The target was a bacterial protein annotated as a THIF-type NAD/FAD binding fold domain-containing protein, and the sequence used may be only one domain of it. Proteins of this family are best known for using ATP to activate small sulfur-carrier proteins.

Target sequence: MRVIPYQQKLTSQNIMEIIKDYDIIVDGCDNFPTRYLVNDACVLAKKPNVHGSIFQFEGQATVFYPGKGPCYRCLYPEPPPADMAPSCQEAGVLGVLPGLIGVIQALETIKLILGKGDSLVGKLICFNTLGMEINTLKLKADPACPMCGEKPTIHSLIDYEEFCSLRAAAHAA

The site combined several kinds of surface. A strand running through D23, I24, I25 and V26 offered backbone groups for pairing, with G28, C29, D30 and N31 in the loop beyond it. Around it lay apolar side chains from the target's helices, among them I18, V38, V103, A106, T109, I110, I113 and L114, together with the loop residues Y6, K9, L10 and Y22. The binder was an 82-residue miniprotein.

Starting binder sequence: GSSSPRKFIFRDEATGSTIILELLDDGSAFVSVEADDDDDDEDDVLVELAAAIIAARVFNGGDMVILVNAEEFREILRRRRQ

Predicted starting complex, target first:
């Protein structure tokens, strides 16, 4: 029996202790610093990350499972430049899309619990609500990934606000 | 208005399970399920987990992190088979 009690933001300083007693992390964060924090923590802890993301009228879902497929950084080594794409927090969201992505995340979580069915590990579901189009893309782990690759350059949690700011600054130059 | 974290508690009377959703000021959320597996409806615990994940996505405005103890759910399901 467990209570998840915390009135606190996930940070580099607390996330490893917070997730210690849990086996599956379900991530639907709306900001890039938190998204990378959760990815990196899950890779270090070797725990599956059931990912769902929403941007305006589009949604994505996958399972990032350390050692079995790509992590978030395999797809997106760095966040987009702030001036070329708004953050998830700044973009509007169609009110029913969170429910749809949430159902997919719930199904993936249940499949992981039961050890049944085909996981989205190595696949990305892309849902476009304006055209009612659903596409499944194949994903591969990147051997050069800075987090989960063959020679990672990231060995511990970092300052994710700074990391996301450096990407924006480097692009502007 | 109120800038305090919001806590939503959902209780399933059939199973005695309690779903707790806490919304934080930064738009993140925590969801937990407290299961009481003494009930005849032990099959419903996964449905309740699914409902908690969906509710967190809908009510958090699209920003949440949910922590799941998979072994706790597997233990409940194993006891049902015995």
């Amino acid at each position: 029996m467990r209570v998840i009690p915390y009135q606190q933001k996930l940070t580099s300083q607390n996330i490893m202790e917070i997730i210690k007693d849990y086996d599956i992390i379900v991530d639907g964060c709306d900001n890039f610093p938190t998204r990378y924090l959760v990815n990196d923590a899950c890779v270090l802890a070797k725990k599956p990350n059931v990912h769902g993301s929403i941007f305006q009228f589009e949604g994505q879902a996958t399972v990032f499972y350390p050692g079995k497929g790509p992590c978030y950084r395999c797809l997106y080594p760095e966040p987009p430049p702030a001036d070329m794409a708004p953050s998830c927090q700044e973009a509007g969201v169609l009110g029913v899309l969170p429910g749809l992505i949430g159902v997919i995340q719930a199904l993936e979580t249940i499949k992981l619990i039961l050890g049944k069915g085909d996981s989205l590990v190595g696949k990305l579901i892309c849902f476009n609500t304006l055209g009612m189009e659903i596409n499944t893309l194949k994903l591969k782990a990147d051997p050069a990934c800075p987090m989960c690759g063959e020679k990672p350059t990231i060995h511990s949690l970092i300052d994710y606000e700074e990391f996301c700011s450096l990407r924006a600054a480097a692009h502007a130059a | 208005g109120s800038s305090s974290p919001r806590k939503f508690i959902f209780r399933d009377e059939a199973t005695g399970s309690t779903i707790i959703l806490e919304l934080l000021d930064d738009g993140s959320a925590f969801v937990s399920v407290e299961a009481d597996d003494d009930d005849d409806d032990e099959d419903d615990v996964l449905v309740e987990l699914a409902a908690a994940i969906i509710a967190a996505r809908v009510f958090n405005g699209g920003d949440m992190v949910i922590l799941v103890n998979a072994e706790e759910f597997r233990e409940i399901l194993r006891r049902r088979r015995q």

In the starting model, the binder's strand 4 lay along the target strand: I66 paired with V26 through the backbone, and V68 with D23 and I24. Helix 1 placed I53 against V26, Q105, A106 and T109, while helix 2 placed F73 and R74 near I113. Structures and outcomes alike were computed, not measured; each change in binding reflects how a structure prediction model scored that variant's interface. Every step below was compared with the running best, the most favorable design up to that point.

The first step combined I53A on helix 1, D63E in the loop before strand 4, and R74N on helix 2. The predicted affinity showed a large decline from the running best, which was kept. I53 had filled an apolar patch on the target, D63 had made only slight contact near G28, C29 and N31, and the side chain of R74 had hydrogen-bonded to the backbone of L112 and I113. The model settled on no reliable placement for the variant, so its new contacts could not be read. Alanine is much smaller than isoleucine and may have left the helix 1 patch underfilled, but the three changes were not separated.

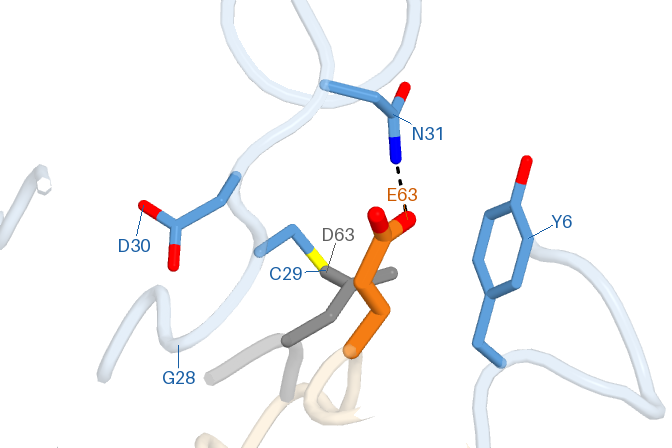
D63E on the binder near the target's Y6, G28, C29, D30 and N31, with the old side chain in gray, the new one in orange and the target's residues in blue. Dashes in these pictures mark polar contacts in a single prediction; a bond that most other predictions lack is treated as absent in the text.

The next step introduced E34W on strand 3 with V65F and V68Q on strand 4. Predicted binding affinity following these changes turned out far lower, and the running best stayed in place. E34 had no steady contact with the target, V65 had rested on L10, and V68 had lain against I24 while its backbone paired with D23 and I24. Again no trustworthy pose emerged. Glutamine's polar side chain probably suited the apolar surroundings of position 68 poorly, though either bulky aromatic could also have contributed.

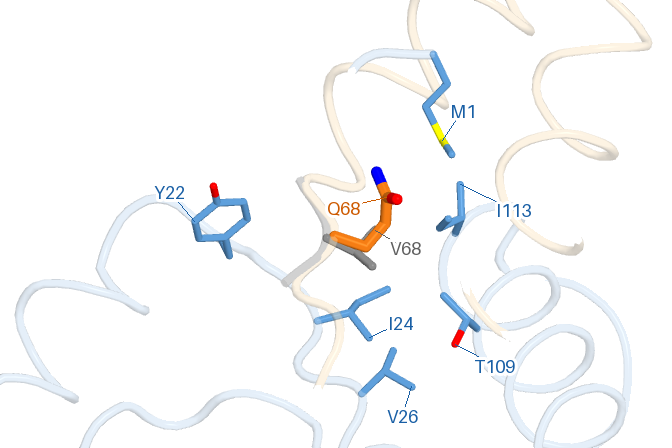
V68Q on the binder, with the target's M1, Y22, I24, V26, T109 and I113.

A35Q and D36M followed, at the end of strand 3 and in the adjoining loop. With both acquired, the complex with the target was modelled as about as stable as before, and the running best was retained. A35 had only grazed M1 and D36 had touched nothing steadily; neither replacement made a lasting contact. The salt bridge between the binder's E72 and the target's R2 disappeared without a visible penalty. The likely reason for the flat result is that both positions lay outside the working interface.

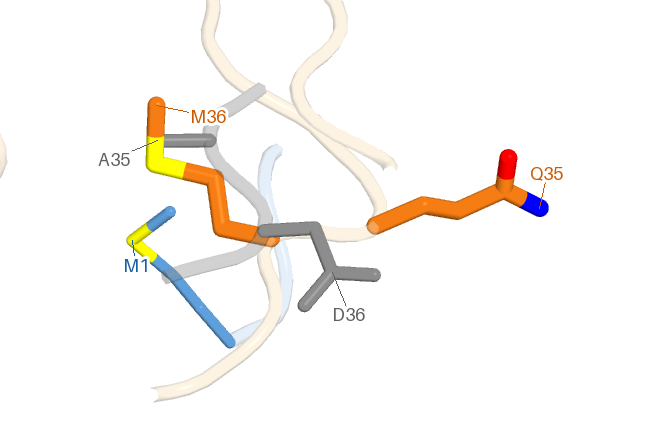
A35Q and D36M on the binder near the target's M1, with the old binder laid onto the new pose.

The following step joined S3I in the N-terminal loop to L67F and V68I on strand 4. Predicted affinity showed an improvement over the running best, and all three changes were carried forward. L67 had packed on Y22 and I25; F67 kept both and also reached L10, I18 and I19. I68 preserved the backbone pairing with D23 and I24 and the packing on I24, while I3 only brushed Q7. I53 lost its contacts with V26 and Q105, so the gain was not uniform. The larger aromatic ring at 67 is a plausible source of the improvement, but the group was not taken apart.

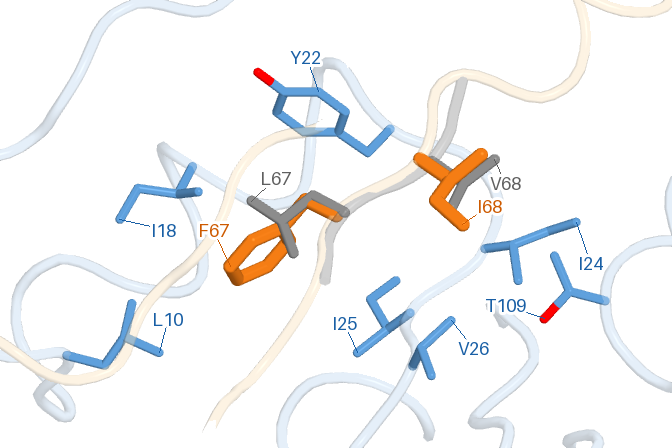
L67F and V68I on the binder, with the target's L10, I18, Y22, I24, I25, V26 and T109.

F67Y then tested the new aromatic position alone. Predicted binding affinity following this change turned out lower, so F67 remained in the running best. Y67 still packed on I18, I19, Y22 and I25 but no longer on L10. Because this was a single change, the loss can be assigned to it: tyrosine's added hydroxyl was probably unwelcome among such apolar neighbors.

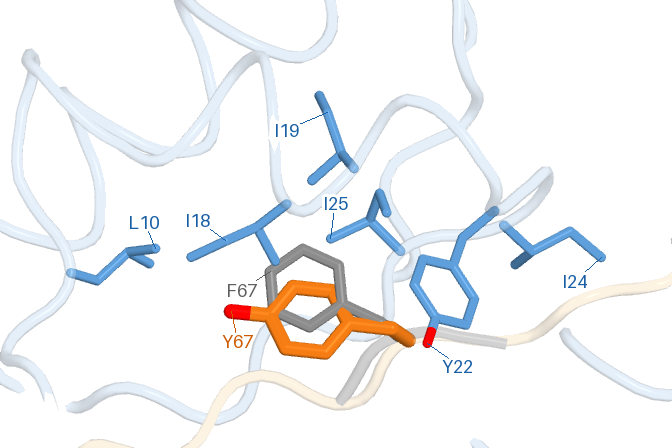
F67Y on the binder, with the target's L10, I18, I19, Y22, I24 and I25.

S28I on strand 3 and M64V at the start of strand 4 came next. With these two changes the complex was predicted to be more stable, and both entered the running best. S28 had touched L10, whereas I28 covered both L10 and the K9 side chain. V64 kept the backbone hydrogen bonds to G28 and C29 that M64 had made. Elsewhere, the R57 hydrogen bond to the G52 backbone and the D63 hydrogen bond to N31 were lost. The added apolar surface at position 28 may have outweighed them, although the pair was not separated.

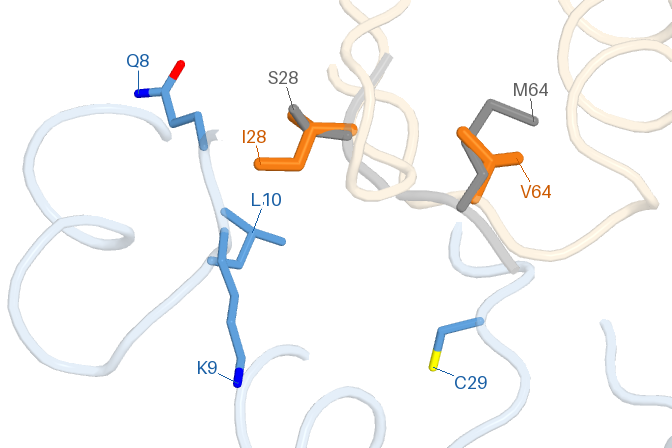
S28I and M64V on the binder, with the target's Q8, K9, L10 and C29.

The next group was V31K on strand 3, I54V on helix 1 and F73L on helix 2. The predicted affinity showed a decline from the running best, which was left unchanged. V31 had made slight contact with Y22, and K31 made none that was steady. V54 still packed on V103, but L73 met M1 instead of I113. The whole pose shifted: D26 lost its contacts with Q8 and K9, while R57 gained a salt bridge with D30. Losing the aromatic ring beside I113 may have mattered, but the shift prevents a firm assignment.

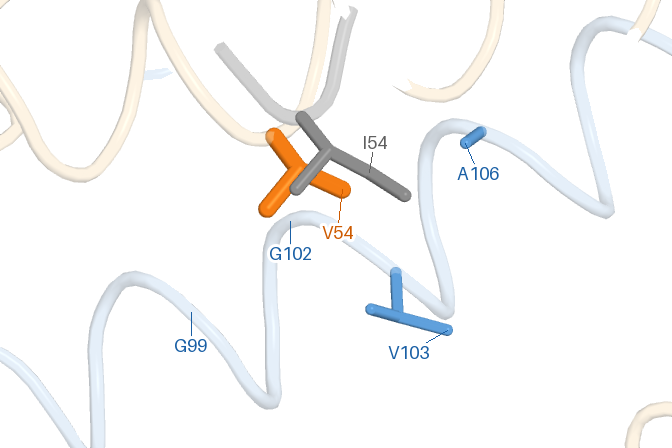
I54V on the binder, with the target's G99, G102, V103 and A106.

L24A on strand 2, I68F on strand 4 and R74Y on helix 2 were then combined. Predicted binding affinity following them turned out far lower, and none was kept. L24 had only grazed Y6, but I68 had packed on I24 and V26 while pairing through its backbone, and R74 had held the backbone of L112 and I113 with its side chain. No dependable pose remained. Phenylalanine may have been too large for the space at 68, though the change at 74 also removed a charged side chain that had been in use.

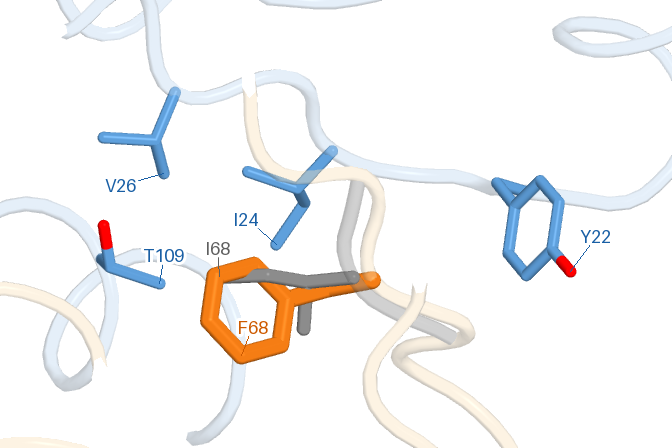
I68F on the binder, with the target's Y22, I24, V26 and T109.

F30Y on strand 3 was paired with L49F on helix 1. With both in place, the complex was expected to be less stable, and the running best stood. F30 had packed on I18 and Y22; Y30 turned instead to I4 and Y6. F49 gained packing on M1, T109, I110 and I113, where L49 had made little contact, yet D26 lost its contacts with Q8 and K9 and L46 its contact with L114. Tyrosine's greater polarity may have favored leaving the apolar I18 region, and the extra packing at 49 evidently did not compensate.

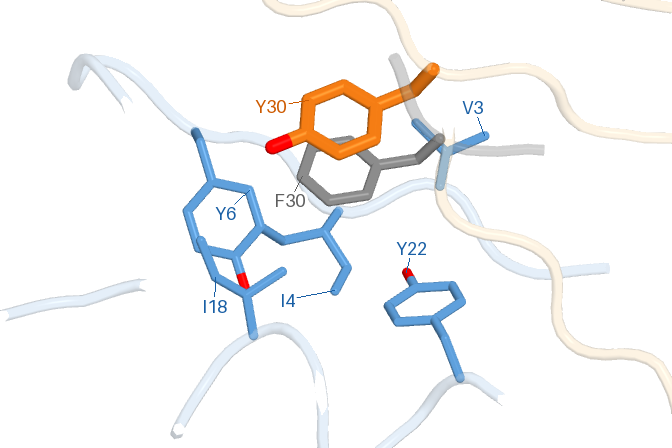
F30Y on the binder, with the target's V3, I4, Y6, I18 and Y22.

R57Y on helix 1, V64T before strand 4 and I66F within it formed the next step. The predicted affinity showed a large decline from the running best, which was retained. Most contacts nevertheless survived: Y57 still packed on G28 and G102 and hydrogen-bonded to Q105, and F66 kept its pairing with, and packing on, V26. T64 kept its backbone bond to G28 but lost the one to C29, and I53 no longer met T109. These modest losses do not explain so large a drop.

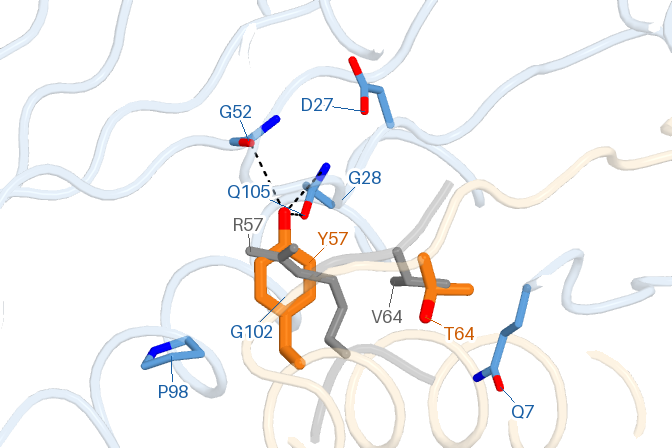
R57Y and V64T on the binder, with the target's Q7, D27, G28, G52, P98, G102 and Q105.

I3V and D26E, both in loops, were tried with V58R on helix 1. Predicted binding affinity turned out essentially unchanged, and the running best was not replaced. V3 exchanged packing on P5 for slight contact with Q7. E26 kept its packing on Q8 and K9 but lost the side-chain hydrogen bonds to their backbone, while R58 settled on G99. Glutamate preserves aspartate's charge, which may be why the swap near K9 was tolerated.

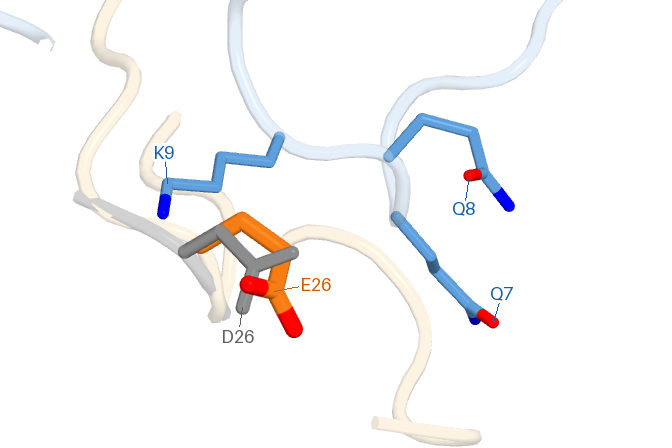
D26E on the binder, with the target's Q7, Q8 and K9.

R57V was then tested alone. With this change, the complex was modelled as about as stable as before, and R57 stayed in the running best. R57 had packed on G28 and G102 and hydrogen-bonded to Q105; V57 gave up that bond and packed on P98 and G102. Valine's apolar surface probably made up for the lost polar contact.

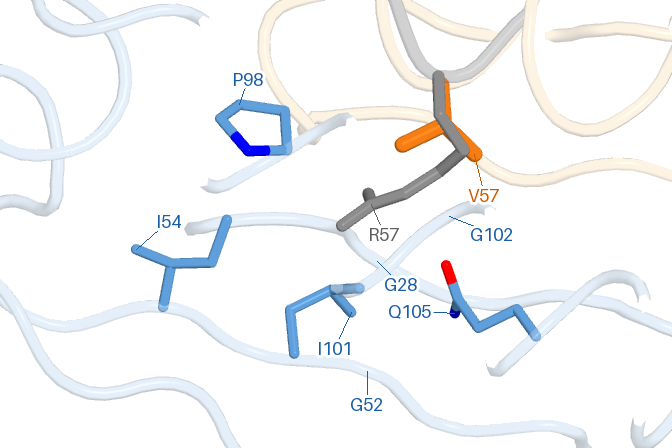
R57V on the binder, with the target's G28, G52, I54, P98, I101, G102 and Q105.

V31P on strand 3 was next combined with L46A and I53F on helix 1. The predicted affinity showed a large decline from the running best, and all three were set aside. L46 had packed on I110 and L114, and I53 on A106 and T109; V31 had barely met Y22. No credible pose was found. Alanine's small size probably sacrificed apolar contact at 46, but proline in the strand or the bulkier ring at 53 could equally have done harm.

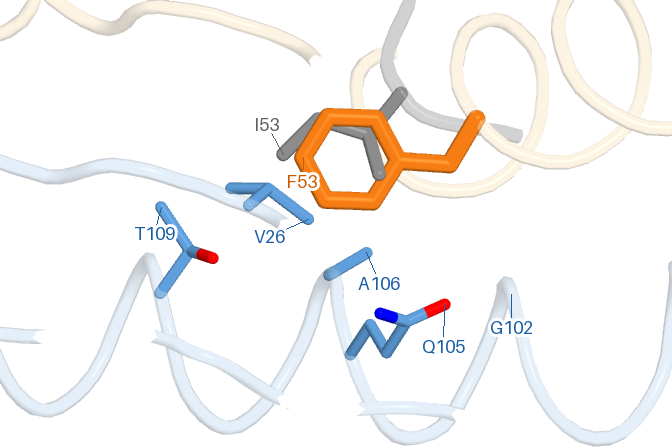
I53F on the binder, with the target's V26, G102, Q105, A106 and T109.

The following step brought together L46Y on helix 1, V65F on strand 4 and A70L at the start of helix 2. Predicted binding affinity following these changes turned out lower, and the running best was kept. Y46 still packed on I110 and L114, and L70 kept all the contacts of A70. F65 added D27, C29 and T34 to its packing on L10 and V38, along with a backbone pairing with Y6. The pose shifted, however, and D26 lost its contacts with Q8 and K9, as I28 did with L10. The bulk added at three positions may have forced that shift.

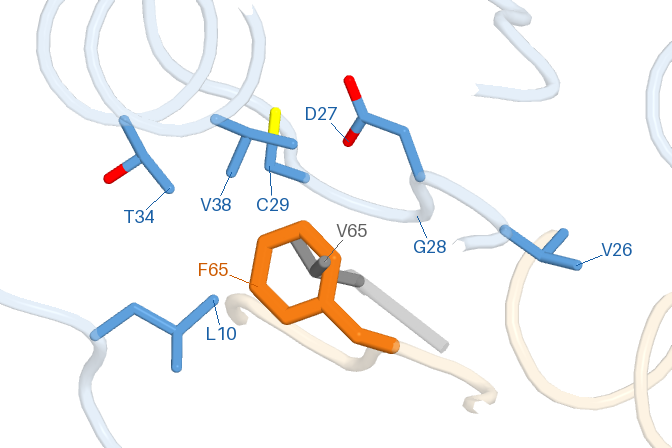
V65F on the binder, with the target's L10, V26, D27, G28, C29, T34 and V38.

N69P changed the loop residue between strand 4 and helix 2. With it, the complex was predicted to be far more stable, and the change was carried forward. N69 had packed on Y22, and P69 did the same; the only other difference was new packing of L46 on I113. These contacts do not account for so large a gain. Proline's rigid ring may have steadied the short connection, but that remains a guess.

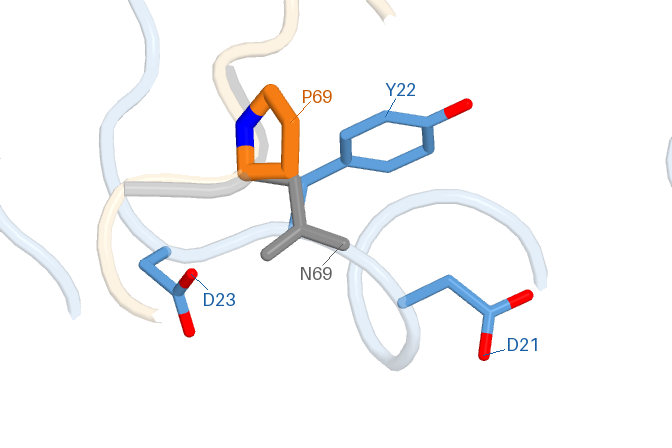
N69P on the binder, with the target's D21, Y22 and D23.

The overall best design was therefore the one carrying S3I, S28I, M64V, L67F, V68I and N69P, and it was predicted to bind far better than the starting design.

Final binder sequence: GSISPRKFIFRDEATGSTIILELLDDGIAFVSVEADDDDDDEDDVLVELAAAIIAARVFNGGDVVIFIPAEEFREILRRRRQ

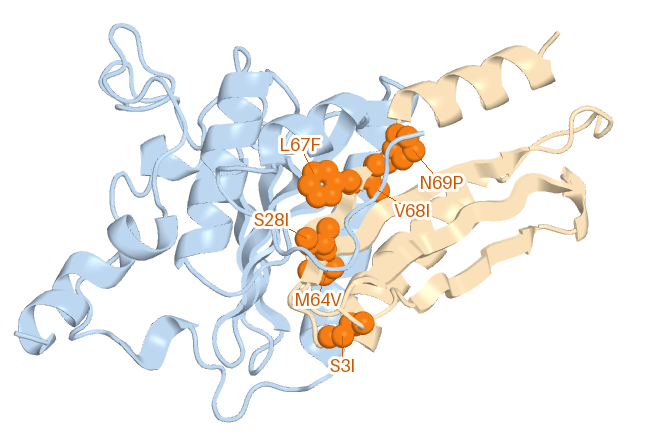
The whole final complex, with the target in pale blue, the binder in pale orange and the side chains that differ from the start shown as orange spheres.

Taken together, the predictions favored a binder whose strand 4 pairs with the target's D23 to V26 strand and projects apolar side chains on both sides of it. Position 67 had the clearest requirement: phenylalanine, packed among L10, I18, I19, Y22 and I25, with tyrosine predicted to be worse. Isoleucine served well at 68, where glutamine and phenylalanine appeared only in groups that failed badly. Proline at 69 was strongly favored on its own evidence. Isoleucine at 28, over K9 and L10, belonged to a favorable pair.

On the helices, the predictions favored keeping leucine at 46, isoleucine at 53, phenylalanine at 73 and arginine at 74, since every replacement there occurred in a losing group; none was isolated, so this advice is provisional. Position 57 was more forgiving, as valine matched arginine. The predictions advised against polar groups in the apolar pocket around 67 and, less certainly, against added bulk at 65 and 68. They also cautioned against counting contacts as gains in themselves: phenylalanine at 49 and at 65 each touched more of the target, yet in designs predicted to bind less well.